# Substitutions in a minibinder modelled against MxaD

The starting design is a helical minibinder of 92 residues, and its target is the MxaD protein from Methylobacillus. Modelling does not settle this design into any reliable position on the target. All structures and binding effects described here are computed, and none is measured.

Target sequence: MVSSGINVDKQLSVRESVVLEASASEVWATIGLFGDMAWHPALASTEIVHGEEGQPGAMRVLTLKGGGTIHETLTAWDGQEMTLSYSITESVLPVSDYSATLSIQRDGSRSRVLWVSQFNRKPPSDDQAAIEAITGVFQSGLAQLKAVFR

Starting binder sequence: SSESFARELFASDDYTDSEKFEALREVADRDGPDALIDLFEALGDELFEHPLVVVLFFISQPGFYELLESSDNPEAAARVLARIKEYFDALQ

Modelled complex:
Amino acid sequence: MVSSGINVDKQLSVRESVVLEASASEVWATIGLFGDMAWHPALASTEIVHGEEGQPGAMRVLTLKGGGTIHETLTAWDGQEMTLSYSITESVLPVSDYSATLSIQRDGSRSRVLWVSQFNRKPPSDDQAAIEAITGVFQSGLAQLKAVFR
Amino acid sequence: SSESFARELFASDDYTDSEKFEALREVADRDGPDALIDLFEALGDELFEHPLVVVLFFISQPGFYELLESSDNPEAAARVLARIKEYFDALQ
């Protein structure tokens, strides 16, 4: 069946990574909780508002320190592979059709965190603004992890 | 100056939100945080006619809160932060 309007073309992508001076399991204990993003410097709070921690379909509200919210749904979670995926359902960010994956790869006694997203701009923003917003979110979060984990 | 150039960009419809955002970053980088605070106050309501610029700067500028809180003029920094919070609260 090719006529499935299921496939949404996503024109934009952001990919960021960082190597941390900590084991993957130590890092996963910090970033693997869908209901707790206290590690991200832009957020004032995180709250699961529907469903349960680690279960696909769980929904969280992220409150920015300056105000505004981002509503997200967990779409996949795997503690063995140390990966989680989510989508945005409502947000002040200039993006639409947004999905992302946050994952950790072991690197000896170190670890590599990879954060990848796909999305479209949300009018009236242009593509550059959408890319810069997500790049800023990813870079600021990963920089904080690097400061915390050495 | 970077502040003077940024004011010109905000007064014109010929510039994208990304270009206006980059002008704000340049003020912070070249002239420092107090110049950025002064610019935010000078732009006033005009800044919030470009809500994506506020979101972009706020999200993509690491340590933005720490930068503003360490300002040589904490009362001005607090006014800027209060204005931003009022804007986001109005969005619901």

Each design is made from the current lead, initially the starting design, and is compared with it.

Design 1. S18Q+F88Q places glutamine in binder helices 2 and 7, where neither old residue has an assignable contact. The design scores below the starting design. It also lacks a reliable placement, so contacts cannot explain the difference.

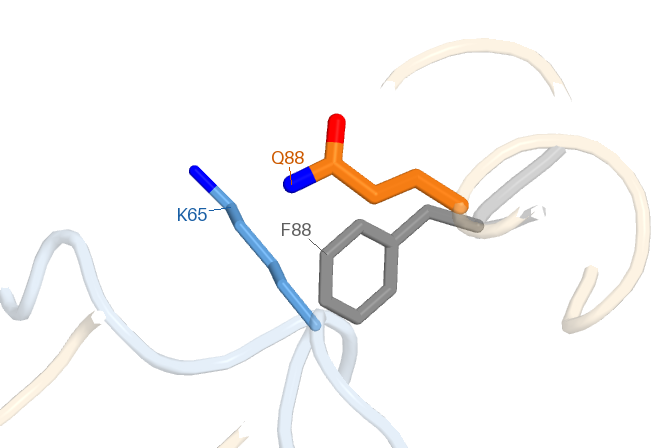
F88Q near target Lys65, with the old binder laid onto the new pose, the old side chain in gray, the new one in orange and the target in blue. These views use one predicted model apiece and draw its polar contacts as dashes; the text follows the consensus of the predictions, so the two can differ.

Design 2. F58L+Y65R replaces aromatic residues in binder helices 5 and 6, neither with a known partner. Predicted binding is reduced. The binding mode stays undefined, and the loss cannot be assigned to either substitution.

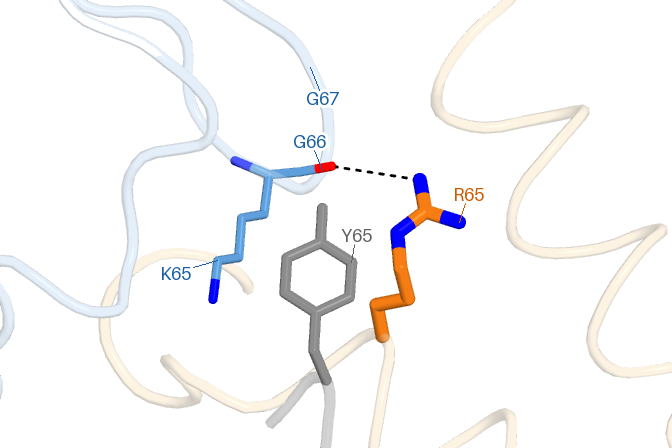
Y65R with target Lys65, Gly66 and Gly67.

Design 3. Y65Q alone exchanges the same tyrosine for a smaller polar amide. The result is a poorer predicted binder, again without a dependable pose. The tyrosine appears useful, although no contact yet shows why.

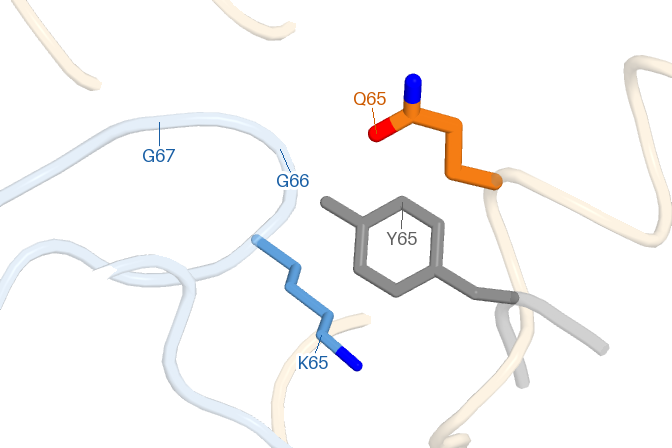
Y65Q with target Lys65, Gly66 and Gly67.

Design 4. L56D+I59L+K85Y alters two aliphatic residues in binder helix 5 and a lysine in helix 7, all without defined contacts. The combination is computed to be unfavorable. Its placement is too uncertain to suggest a reason, and the starting design remains the current lead.

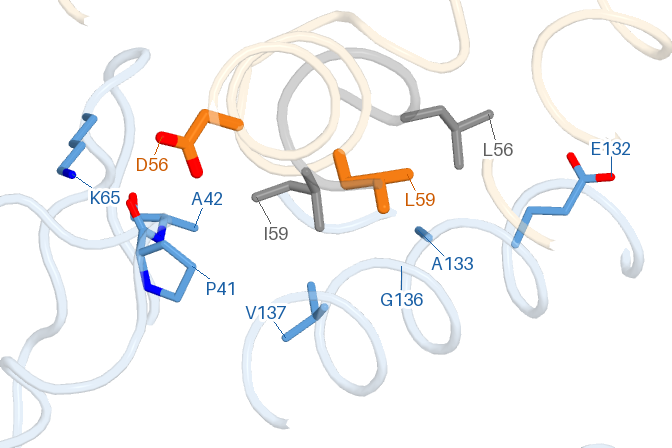
I59L and L56D with target Pro41, Ala42, Lys65, Glu132, Ala133, Gly136 and Val137.

Design 5. F88L replaces the helix 7 phenylalanine, which has no established partner, with a smaller hydrophobic residue. Predicted binding is improved, and this design becomes the current lead. The binder now adopts a defined pose, with its Leu88 against target Gly67. Glycine leaves the target backbone exposed, and leucine may fit this surface more closely than a rigid ring does.

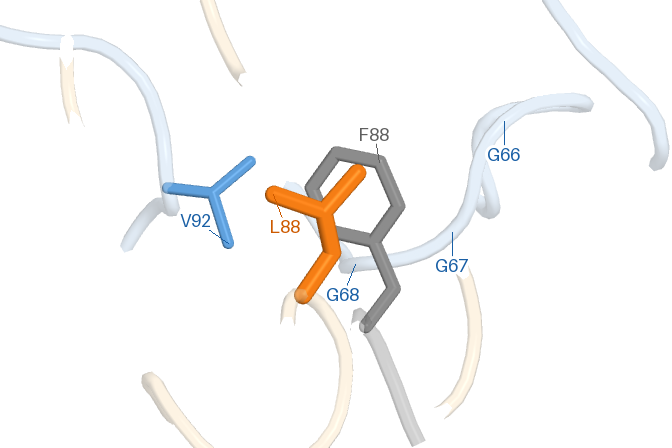
F88L with target Gly66, Gly67, Gly68 and Val92.

Design 6. F21R+L88Q changes binder Phe21, which grazes target Glu132, and binder Leu88, which rests on target Gly67. The pair is expected to reduce affinity. The defined pose disappears. Both designs containing Gln88 fare worse, consistent with a need for a nonpolar side chain there, but each also carries another substitution.

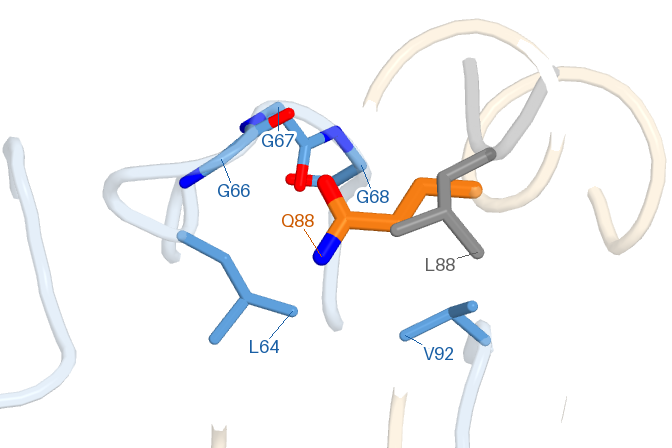
L88Q with target Leu64, Gly66, Gly67, Gly68 and Val92.

Design 7. Y65F+D89E+Q92E alters hydrogen-bonding residues of the binder. Tyr65 lies against target Lys65 and Gly66 and bonds to the Gly66 backbone, Asp89 bonds to the target Gly68 backbone, and the terminal Gln92 bonds to target Thr69 while touching it and target Val92. The design scores far below the current lead. No reliable pose remains. Removing a hydroxyl, lengthening an acid and replacing an amide with a carboxylate could each disturb these bonds, and their effects cannot be separated.

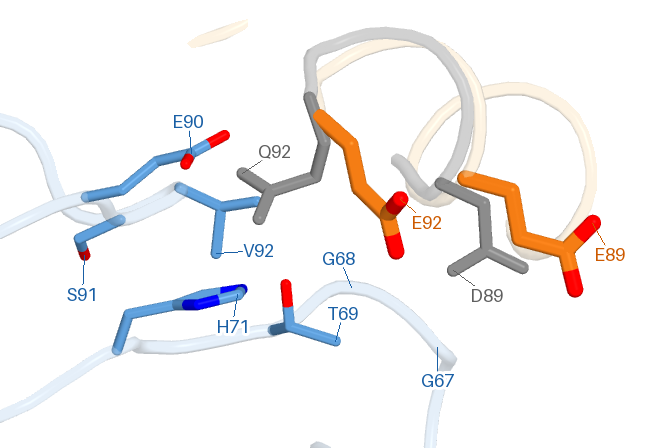
Q92E and D89E with target Gly67, Gly68, Thr69, His71, Glu90, Ser91 and Val92.

Design 8. V55L+Y87V changes binder Val55, in helix 5, which only just reaches target Val92, Leu93 and Pro94, and binder Tyr87, which has no persistent target contact. This is a much better predicted binder, and both substitutions are carried forward. Leu55 sits firmly on target Val92 and Leu93, while Val87 makes no lasting contact. Binder Leu88 gains target Gly66, binder Leu91 gains target Val92, and the backbone of binder Ile59 bonds to target Ser140. Binder Leu52 and Ile59 lose target Pro124 and Leu93, respectively. The longer leucine plausibly covers this hydrophobic loop better, although an indirect contribution from Val87 is possible.

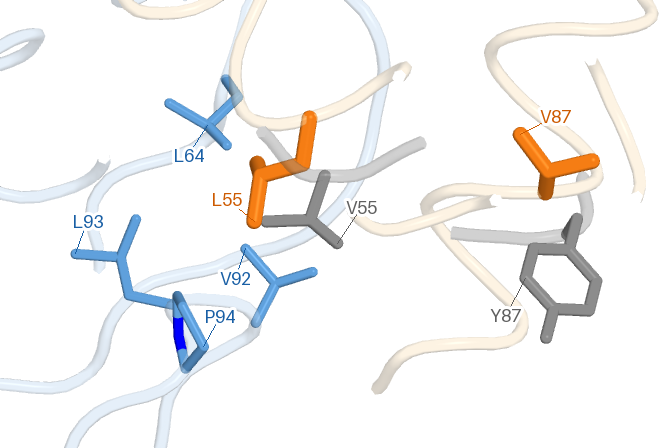
V55L and Y87V with target Leu64, Val92, Leu93 and Pro94.

Design 9. L52D+L55P+I84N replaces binder Leu52, which lies on target Pro94 and Ser125, binder Leu55, on target Val92 and Leu93, and binder Ile84, which brushes target Gly66. Predicted binding is greatly reduced. Asp52 hydrogen-bonds to target Ser125 but leaves Pro94, Pro55 has no lasting contact, and Asn84 remains marginal. Binder Ile59 regains target Leu93 but loses its bond to Ser140, and binder Leu91 leaves target Val92. The new hydrogen bond probably cannot repay the lost hydrophobic contact, and proline may also distort helix 5.

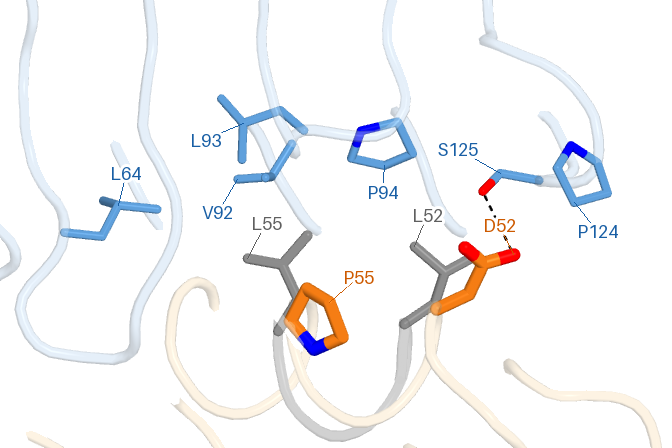
L52D and L55P with target Leu64, Val92, Leu93, Pro94, Pro124 and Ser125.

Design 10. Y65Q is now made in a binder whose Tyr65 covers target Lys65 and Gly66 and bonds to the Gly66 backbone. The substitution is computed to be strongly unfavorable. Gln65 only skims target Lys65. Binder Phe58 picks up target Lys65 and Gly66, while binder Pro62 loses target Ala42. In agreement with design 3, this single substitution shows that the tyrosine matters, probably because a flexible amide cannot reproduce its broad contact with the loop.

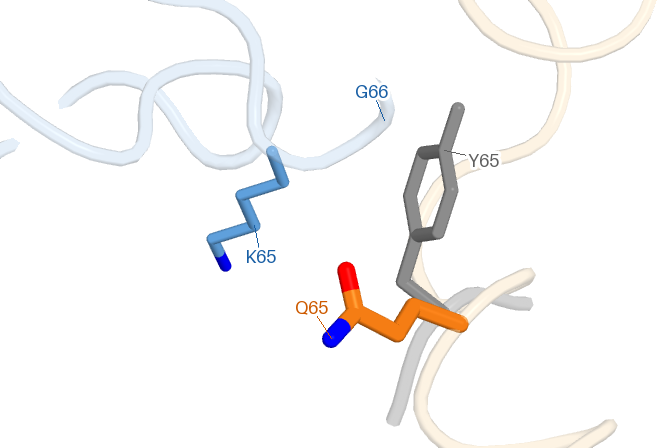
Y65Q with target Lys65 and Gly66.

Design 11. F21I+L55E changes binder Phe21, now resting against target Glu132, and binder Leu55, on target Val92 and Leu93. The design is a much poorer predicted binder. It has no dependable pose. Burying a carboxylate against hydrophobic side chains is a likely cost, although the loss of Phe21 may contribute.

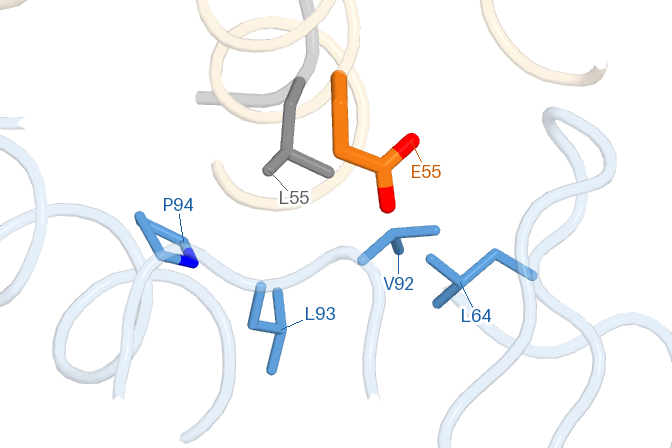
L55E with target Leu64, Val92, Leu93 and Pro94.

Design 12. E22H+I59V replaces binder Glu22, which lies close to the like charge of target Glu132, and binder Ile59, which touches target Val137 and bonds through its backbone to Ser140. The design scores above the current lead and replaces it. His22 hydrogen-bonds to target Glu132. Val59 keeps the earlier interactions and adds target Ala133 and Gly136, while binder Phe58 gains target Lys65 and Gly66. Relief of charge repulsion and a closer approach to the target helix are both plausible causes.

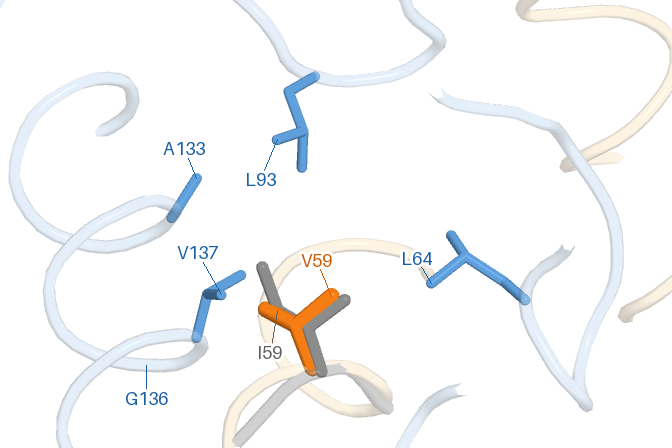
I59V with target Leu64, Leu93, Ala133, Gly136 and Val137.

Design 13. F58V+E66D+Q92N shortens three binder side chains. Phe58 contacts target Ala42, Lys65 and Gly66, and Glu66 grazes target Lys65. Gln92 bonds to the side chain and backbone of target Thr69 and touches both Thr69 and target Val92. The combination is expected to enhance affinity and is carried forward. Val58 and Asp66 have no persistent contacts, Asn92 keeps the hydrogen bonds and the Val92 contact, and binder Val59 gains target Leu64. With more contact lost than gained, the interface does not readily explain the improvement.

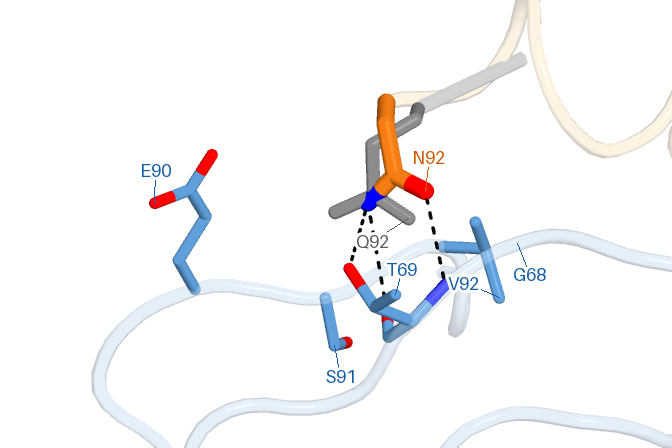
Q92N with target Gly68, Thr69, Glu90, Ser91 and Val92.

Design 14. S18Y+Y65E changes binder Ser18, which touches target Gln128 and bonds to Glu132, and binder Tyr65, still lying on target Lys65 and Gly66 and bonded to the Gly66 backbone. Predicted binding is reduced. Tyr18 lies against target Gln128 and Glu132 without the hydrogen bond, and Glu65 makes only glancing contact with the loop. Binder Phe64 gains target Lys65, but binder His22 loses its bond to target Glu132 and binder Val59 leaves target Gly136. No salt bridge to target Lys65 forms to replace the tyrosine, and the bulkier residue 18 may disrupt bonding around Glu132.

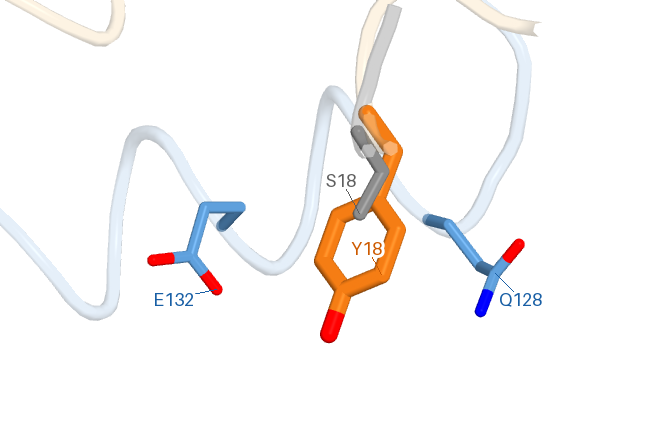
S18Y with target Gln128 and Glu132.

Design 15. F5R+H22R+F64E+L81K replaces binder His22, which bonds to target Glu132, and three hydrophobic binder residues with no lasting target contact. The set is computed to be favorable and becomes the current lead. Arg22 forms a salt bridge with target Glu132, while Arg5, Glu64 and Lys81 make no steady contact. Binder Asp66 gains a salt bridge with target Lys65, and binder Val58 reaches target Gly66. Binder Phe21 and Leu56 lose target Glu132 and Ala129, respectively, and binder Tyr65 loses its hydrogen bond. Better charge pairing is a likely reason for the gain, although no substitution is isolated.

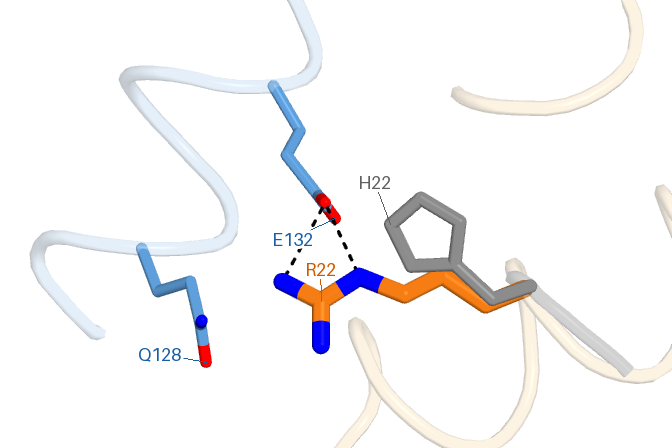
H22R with target Gln128 and Glu132.

Design 16. V59H+Y65D changes binder Val59, which contacts target Leu64, Ala133 and Val137 and bonds through its backbone to Ser140, and binder Tyr65, which lies on target Lys65 and Gly66. The design scores far below the current lead. His59 retains only target Leu64, and Asp65 has no persistent contact. Binder Phe21 and Leu56 recover target Glu132 and Ala129, but binder Val58 leaves target Gly66 and binder Pro62 leaves target Pro41 and Ala42. Histidine is probably too large and polar for its site, and aspartate too short to replace the tyrosine.

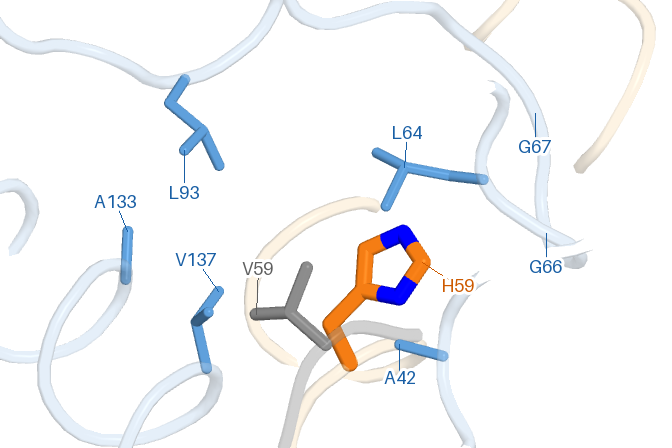
V59H with target Ala42, Leu64, Gly66, Gly67, Leu93, Ala133 and Val137.

Design 15 is the best overall. It is a much better predicted binder than the starting design and has a confidently modelled interface. Relative to the start, it carries F5R+E22R+V55L+F58V+I59V+F64E+E66D+L81K+Y87V+F88L+Q92N.

Final binder sequence: SSESRARELFASDDYTDSEKFRALREVADRDGPDALIDLFEALGDELFEHPLVVLLFVVSQPGEYDLLESSDNPEAAARVKARIKEVLDALN

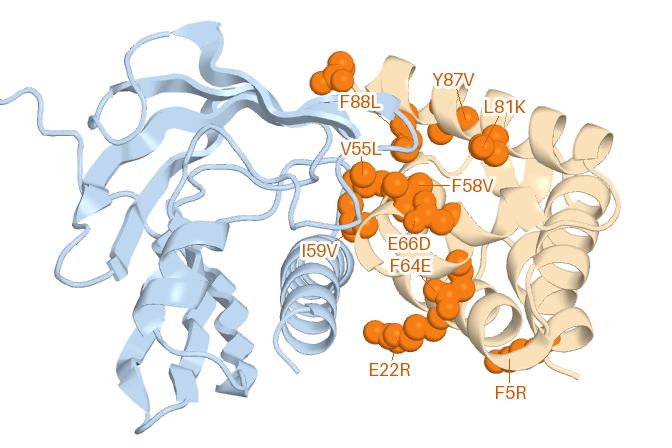
The final complex, with the target in pale blue, the binder in pale orange and the side chains that differ from the start as orange spheres.

The predictions favor a binder that lays aliphatic side chains on the target's exposed backbone and hydrophobic patches. Binder Leu88 covers target Gly66 and Gly67, Leu55 and Leu52 cover the loop around target Val92, Leu93 and Pro94, and a compact Val59 fits against target Leu64, Ala133 and Val137. Binder position 65 favors tyrosine against target Lys65 and Gly66. Only the preferences at positions 88 and 65 are supported by single substitutions.

Around these contacts, the predictions favor complementary polar groups. Binder Arg22 and a small hydrogen-bonding Ser18 engage target Glu132, binder Asp66 pairs with target Lys65, binder Asp89 bonds to the target Gly68 backbone, and an amide at binder position 92 bonds to target Thr69. They disfavor phenylalanine at binder position 88 and glutamine at 65. On the weaker evidence of combined substitutions, they also disfavor an acid facing target Glu132, polar or charged residues at binder positions 52, 55, 59 and 88, charged residues at 65, and proline at 55.